The target is a CARD domain-containing protein from Percomorphaceae.

Target sequence: MLFSVRSQFVDAVSDPVLNKMLDQLLQQDIINDEEKDSVATKTKADKARTLIDMVRKKGARASSDVIKLIRKLDVHLSEKLHLS

Starting nanobody, numbered sequentially along the chain: DVQLVESGGGLVNPGGSLRLSCAASGRTFSARDMGWFRQAPGKEREFVVAINSDGSTKDAVSLEGRFTISRDNAKNTVYLQINSLRPEDTAVYYCASEIFPLGPISSDESQYDYWGQGTLVTVSS

In silico complex, binder last:
């Protein structure tokens, strides 16, 4: 799922939404502090690539959680990615 | 991964009270919204009450305040206190969790990500 939308996500996501995603993923222990810090130092496009690839590697549950998170944070992005 | 296990259901007399428990496994319980839903025989599942991470609650207006939710974050447990039980309260009661509580407490079951298997409450007629 997330792999098929990877390039669209990278192109369309805003930096404020990425930062909110990182905060929520840390809050729910889906990522740890080291992972968040490694992503936070990157440019927007690299941040988005790193986030989506990192979540994909964590498995199907983490990927499903990120999809739910996108739907809650940015309805327009969710619609553009056909995530509903 | 989050598991929710309800307990405390059983047979009760009308006018009685019952306290249900929902034990949550996994980390981050204290950061999640928790809710109770119920499904009576032949009916759709309906919202009962929910509590957010700061202790604020929302309840179904039709239930007239007879249902009170509370949480104990040290025990990773949410409770449902049911008072003045009526035969129409007979249902399977489900505990549910919303992992990303980014808006107001929701009464919409589609917003809840994890669900228990339920505990049966039967109120004698």
């Amino acid at each position: 799922m997330l792999f098929s939308v990877r390039s669209q996500f990278v192109d369309a996501v805003s930096d404020p939404v990425l930062n909110k995603m990182l905060d929520q993923l840390l809050q729910q222990d889906i990522i740890n502090d080291e992972e968040k810090d490694s992503v936070a130092t990157k440019t927007k496009a690299d941040k988005a690539r790193t986030l989506i690839d990192m979540v994909r590697k964590k498995g199907a549950r983490a990927s499903s959680d990120v999809i739910k998170l996108i739907r809650k944070l940015d309805v327009h992005l969710s619609e553009k990615l056909h995530l509903s | 991964d989050v598991q929710l296990v309800e307990s405390g259901g059983g047979l009760v007399n009308p006018g009685g009270s019952l306290r249900l428990s929902c034990a949550a496994s996994g980390r981050t319980f204290s950061a999640r919204d928790m809710g109770w839903f119920r499904q009576a025989p032949g009916k759709e599942r309906e919202f009962v009450v929910a509590i957010n991470s700061d202790g604020s609650t929302k309840d179904a207006v039709s239930l007239e305040g007879r249902f009170t939710i509370s949480r104990d974050n040290a025990k990773n447990t949410v409770y449902l206190q049911i008072n003045s039980l009526r035969p129409e309260d007979t249902a399977v009661y489900y505990c549910a969790s919303e992992i990303f509580p980014l808006g107001p407490i929701s009464s919409d079951e589609s917003q809840y990500d994890y669900w228990g298997q339920g505990t049966l409450v039967t109120v004698s007629s």

All structures and effects on binding described here were predicted by computation, and none was measured.

The first design, T28I+L102N, reduced predicted binding relative to the starting nanobody. In the binder's CDR1, Thr28 had hydrogen-bonded to the target's Gln28 and rested against it and Asp29, while Leu102 in CDR3 had packed against the target's Gln24 and Leu73. Isoleucine lacks threonine's hydroxyl, and asparagine offers less nonpolar surface than leucine. No reliable binding pose emerged, so the loss could not be traced to either swap, and both were dropped.

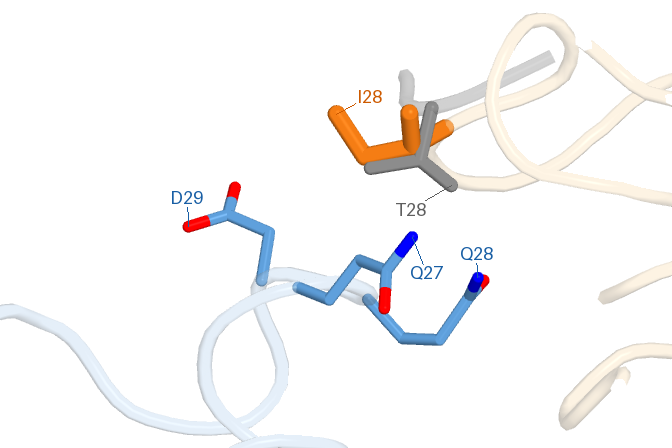
The T28I swap near target Gln27, Gln28 and Asp29, with the old side chain in gray, the new one in orange and target residues in blue. Dashes in these pictures mark polar contacts in a single prediction; a bond that most other predictions lack is treated as absent in the text.

D113N+Y114F, in CDR3, was computed to be unfavorable. The binder's Asp113 had formed a salt bridge with the target's Lys68, and Tyr114 had hydrogen-bonded to the target's Arg61. These swaps nearly preserve shape but remove a negative charge and a hydroxyl. The complex could no longer be modelled with confidence, suggesting that at least one of those polar groups mattered.

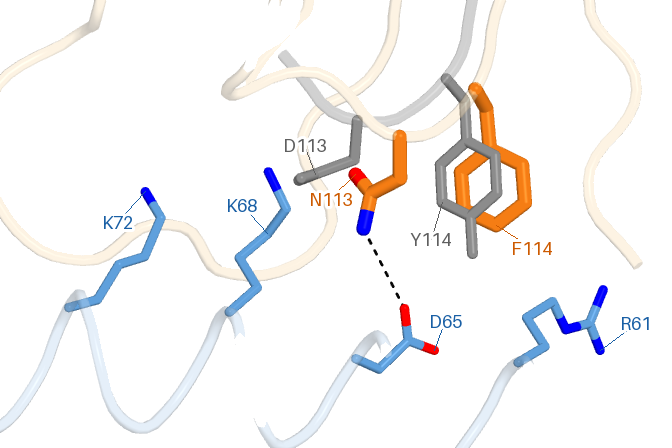
D113N+Y114F beside target Arg61, Asp65, Lys68 and Lys72.

With T28G+R32Q, predicted binding was essentially unchanged. The binder's Gly28 only grazed the target's Gln28, but Gln32 made a hydrogen bond to it, which the loosely touching Arg32 had not. In CDR3, Asp113 switched its salt bridge from target Lys68 to Lys72, Gln111 gained a backbone hydrogen bond with Lys72, and Tyr114 lost its bond to Arg61. Gains and losses may have cancelled, and the starting nanobody remained the best design so far.

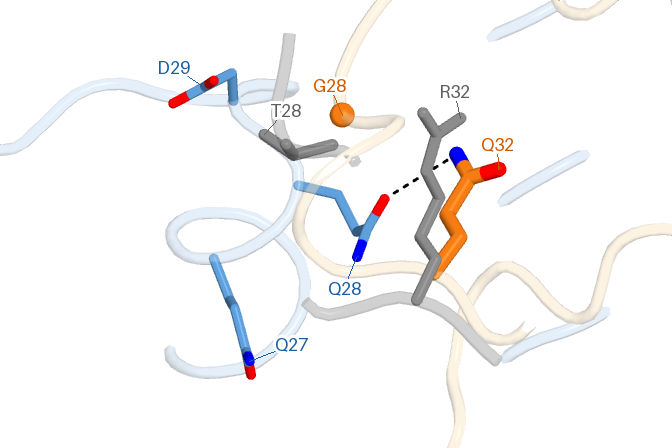
T28G+R32Q with target Gln27, Gln28 and Asp29.

S110E also left predicted binding about the same. Neither serine nor glutamate at this CDR3 position made a lasting contact with the target, so the added charge apparently had no partner. The swap was not kept.

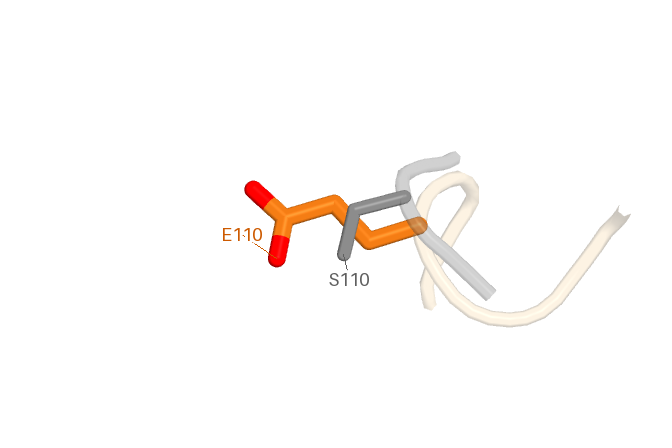
The S110E swap, with no target residue close enough to be drawn.

I99M was computed to be neutral. The binder's Ile99, in CDR3, had packed against the target's Gln28 and formed a backbone hydrogen bond with it. The longer, more flexible methionine kept both and also reached target Ile30 and Asp65, while the bond from binder Tyr114 to Arg61 disappeared. Touching more of the target brought no net advantage, and isoleucine stayed.

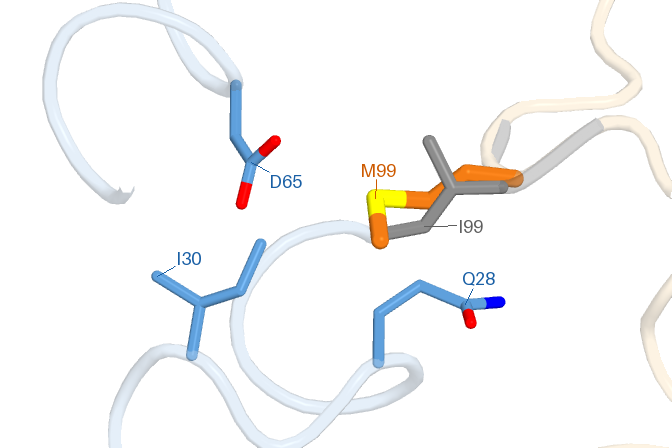
I99M next to target Gln28, Ile30 and Asp65.

Predicted binding improved with T28A+L102Q. The binder's Ala28 still packed against the target's Gln28, though without threonine's hydrogen bond. Gln102 gave up leucine's packing on target Gln24 and Leu73, instead hydrogen-bonding to Gln24 and lying against Lys72. Glutamine is one carbon longer than the asparagine tried earlier, which may let its amide reach that partner.

The rest of CDR3 adjusted too. Asp113 moved its salt bridge from target Lys68 to Lys72, Gln111 replaced Phe100 in making a backbone hydrogen bond with Lys72, and Tyr114 gained a bond to target Asp65. Neither swap was tested alone, so the credit belonged to the pair, which was carried forward in the new best design so far.

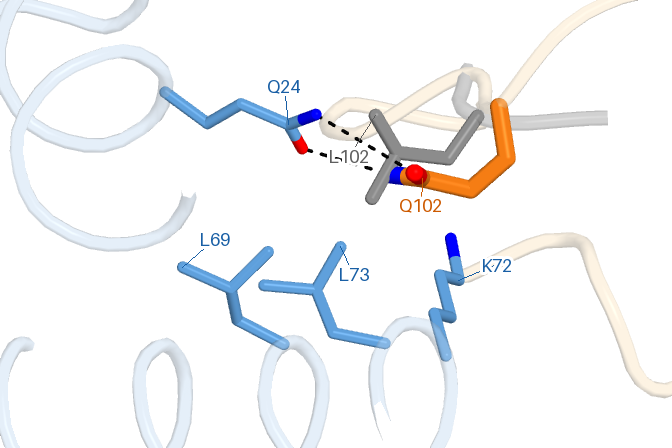
L102Q among target Gln24, Leu69, Lys72 and Leu73.

F100R sharply reduced predicted binding compared with that design. The binder's Phe100, in CDR3, had nestled among the target's Gln24, Leu25, Gln28, Ile30, Asp65 and Leu69. With arginine there, no dependable pose was found. The leucines and isoleucine give this patch a hydrophobic character, which probably suits a flat nonpolar ring much better than a charged group that must shed water to enter.

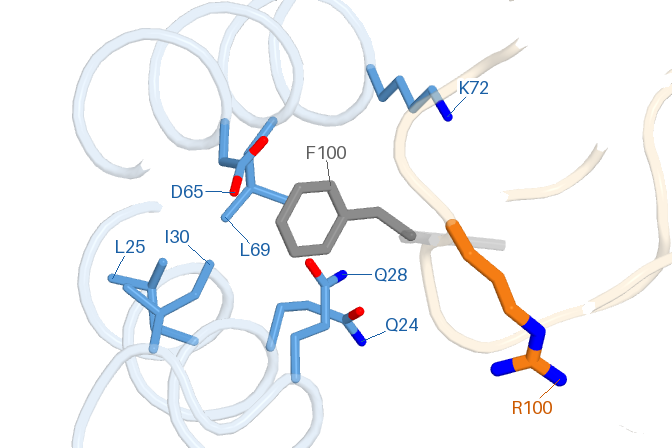
F100R amid target Gln24, Leu25, Gln28, Ile30, Asp65, Leu69 and Lys72.

R32H made no appreciable difference to predicted binding. Histidine at this CDR1 position hydrogen-bonded to the target's Gln28, which Arg32 had only brushed. The binder's Arg27 also gained a bond to the backbone of Gln28 and packed against target Asp29. The new contacts did not explain the flat result, and Arg32 was retained.

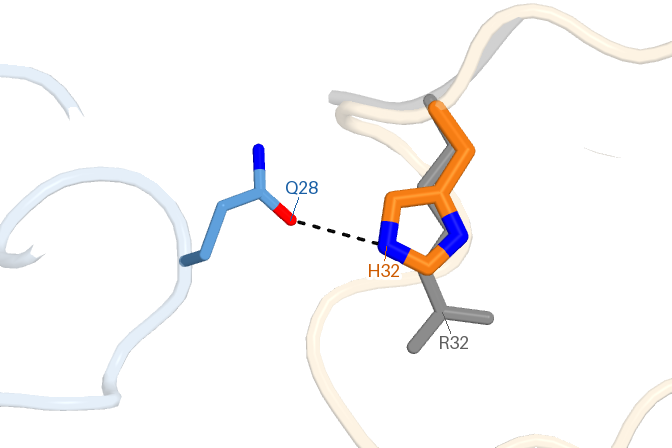
R32H beside target Gln28.

A31Y+F100L was computed to be strongly unfavorable. The binder's small Ala31, in CDR1, had rested on the target's Gln27, where tyrosine would need much more room. Leucine at position 100 is still hydrophobic, but may fill the patch around target Leu25 and Leu69 less well than phenylalanine. The pose was too uncertain to show whether either or both were responsible.

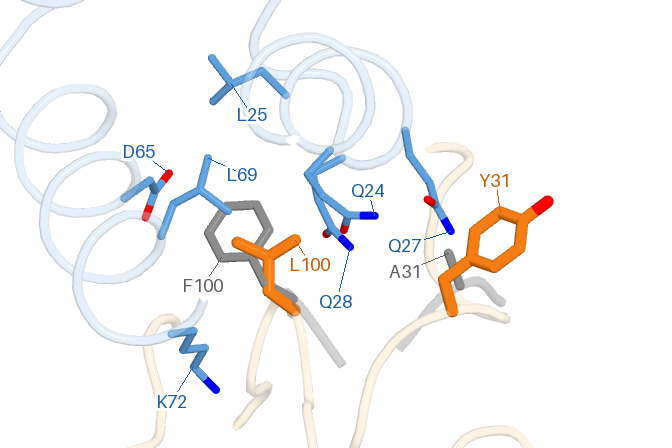
A31Y+F100L with target Gln24, Leu25, Gln27, Gln28, Asp65, Leu69 and Lys72.

Predicted binding fell steeply with R27K+F100Y. The binder's Arg27 had been in only marginal contact with the target's Asp29, and lysine preserves its charge. Tyrosine preserves the ring of Phe100 but adds a hydroxyl, which could be hard to accommodate against the target's nonpolar side chains. That made position 100 the likelier cause, although the swaps came together and gave no trustworthy pose.

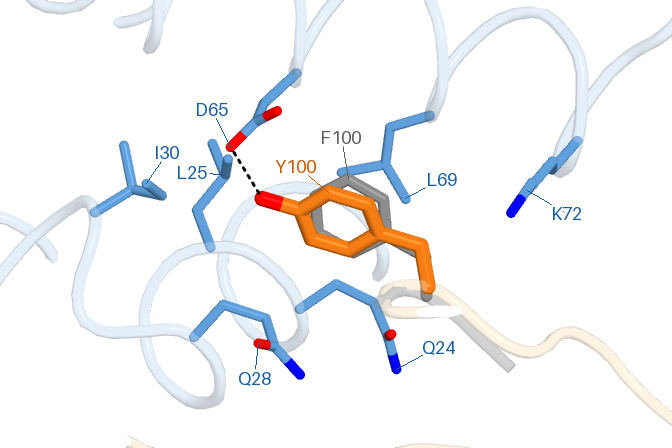
F100Y surrounded by target Gln24, Leu25, Gln28, Ile30, Asp65, Leu69 and Lys72.

Y114F on its own reduced predicted binding. In the best design so far, the binder's Tyr114 hydrogen-bonded to the target's Asp65. Phenylalanine has no hydroxyl to donate to that carboxylate, and the modelled pose became unreliable. Because nothing else was swapped, this pointed to the hydroxyl itself as useful.

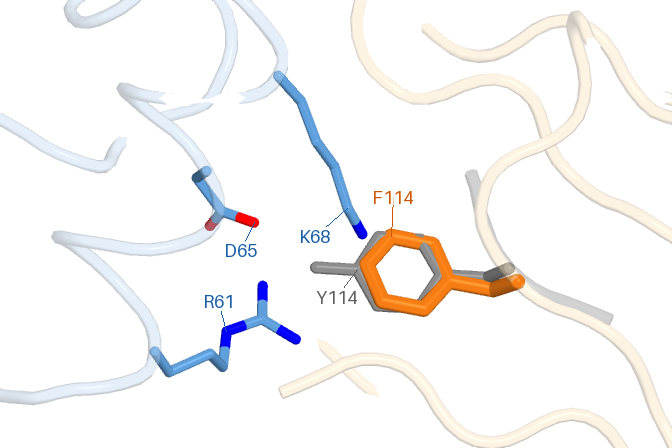
Y114F near target Arg61, Asp65 and Lys68.

A31T was computed to be favorable. The binder's Thr31 kept alanine's packing against the target's Gln27 and added a hydrogen bond to Gln28. That same glutamine also gained a hydrogen bond from binder Arg32 and packing from Ile99. Threonine seemed to supply a polar group at the right distance with little extra bulk, and it joined T28A+L102Q in the best design so far.

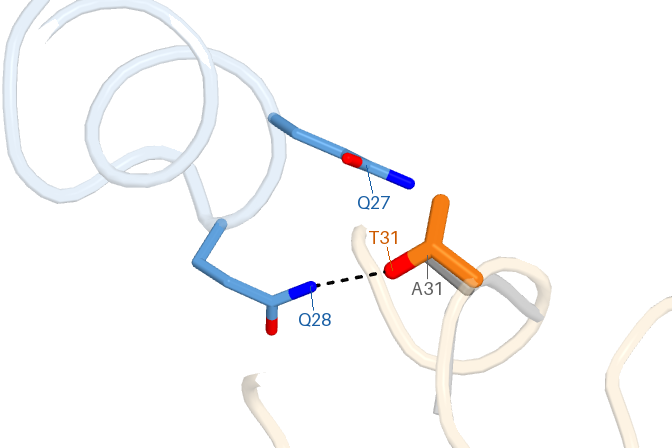
A31T next to target Gln27 and Gln28.

Q102E greatly reduced predicted binding. The binder's Gln102 had hydrogen-bonded to the target's Gln24 and packed on Lys72, whereas glutamate lay against Lys68 and formed a salt bridge with Arg71 in a shifted pose. Elsewhere, binder Asp1 lost a salt bridge with target Arg61, Thr31 left Gln27, and Gln111 lost its backbone bond with Lys72. Glutamate has almost the same shape as glutamine, so its charge, or its inability to donate a hydrogen bond, probably caused the shift. The new salt bridge did not compensate, and glutamine stayed.

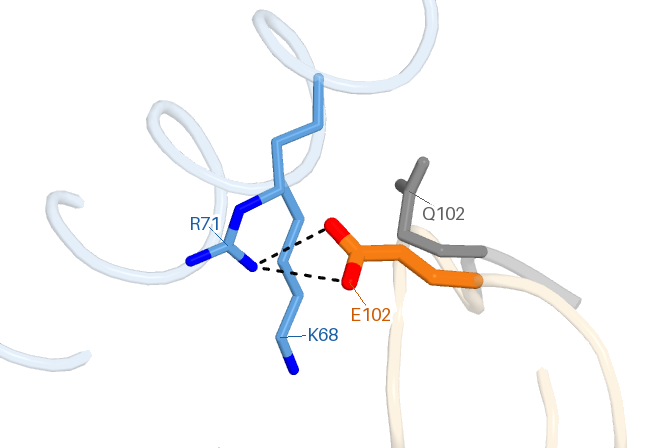
Q102E with target Lys68 and Arg71, the old binder laid onto the new pose.

E98D+S107G, both in CDR3, improved predicted binding by a wide margin. The binder's Asp98 made the same salt bridge to the target's Lys72 as Glu98 had, and position 107 had no steady target contact before or after. The contacts therefore did not explain the gain. A shorter acid might hold the bridge with less freedom to move, or glycine might ease the loop's conformation, but neither idea was tested separately. Both swaps were carried forward.

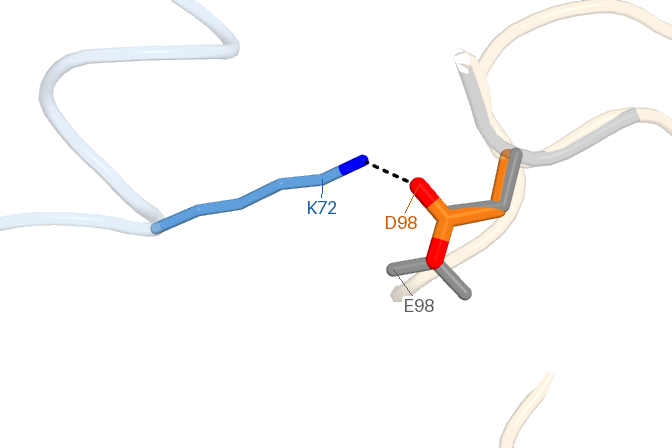
E98D beside target Lys72.

R27K+T31F was computed to be unfavorable against the updated design. The binder's Lys27 maintained the salt bridge that Arg27 now made with the target's Asp29. Phe31 still packed on target Gln27 but could not reproduce threonine's hydrogen bond to Gln28. Losing that bond was a plausible cause, consistent with the earlier gain from A31T, though a cost from lysine could not be excluded.

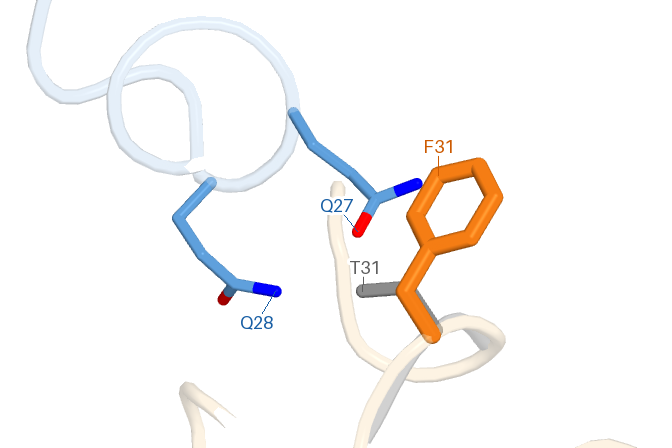
T31F near target Gln27 and Gln28.

F100N+D113S brought a large drop in predicted binding. Asparagine put a small polar group where the binder's Phe100 had covered the target's hydrophobic patch. Serine removed the charge of Asp113, which had formed a salt bridge with target Lys72 while packing on Lys68 and sharing a backbone hydrogen bond with it. No convincing pose remained to separate the two effects, and neither swap was kept.

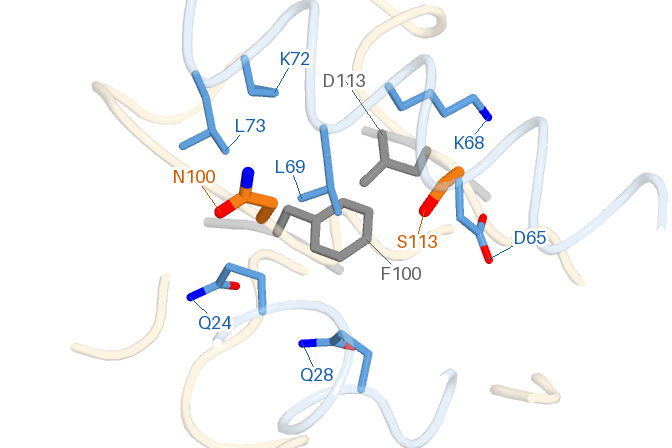
F100N+D113S with target Gln24, Gln28, Asp65, Lys68, Leu69, Lys72 and Leu73.

The best design overall was T28A+A31T+E98D+L102Q+S107G. Its predicted binding was far better than that of the starting nanobody, and its interface was modelled with confidence.

Final sequence: DVQLVESGGGLVNPGGSLRLSCAASGRAFSTRDMGWFRQAPGKEREFVVAINSDGSTKDAVSLEGRFTISRDNAKNTVYLQINSLRPEDTAVYYCASDIFPQGPISGDESQYDYWGQGTLVTVSS

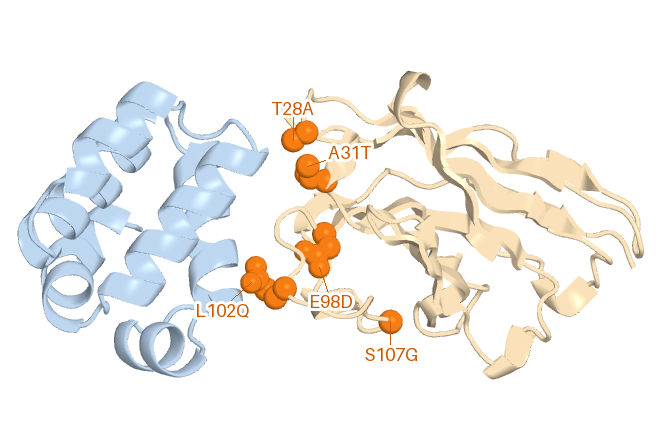
The whole final complex, with the target in pale blue, the binder in pale orange and the side chains that differ from the start as orange spheres.

For this target, the predictions favored phenylalanine at binder position 100, against the helical surface around target Leu25 and Leu69 and the neighboring loop residue Ile30. Every design that replaced it did much worse, although only arginine was tried alone. Around this core, they favored well-placed hydrogen-bonding side chains: the binder's Thr31 for target Gln28, Gln102 for Gln24, and Tyr114 for Asp65. The preferred design also paired binder Asp98 and Asp113 with target Lys72, and Arg27 with Asp29. Ala28 and Gly107 belonged to favorable pairs, with Gln102 and Asp98 respectively, and were best kept with those partners.

The predictions argued against arginine at binder position 100, glutamate at 102 and removing the hydroxyl at 114. Less certainly, because the evidence came from paired swaps, they disfavored large aromatics at 31 and losing the acid at 113. Positions 32, 99 and 110 tolerated the swaps tried without benefiting, and an added contact did not by itself mean better predicted binding.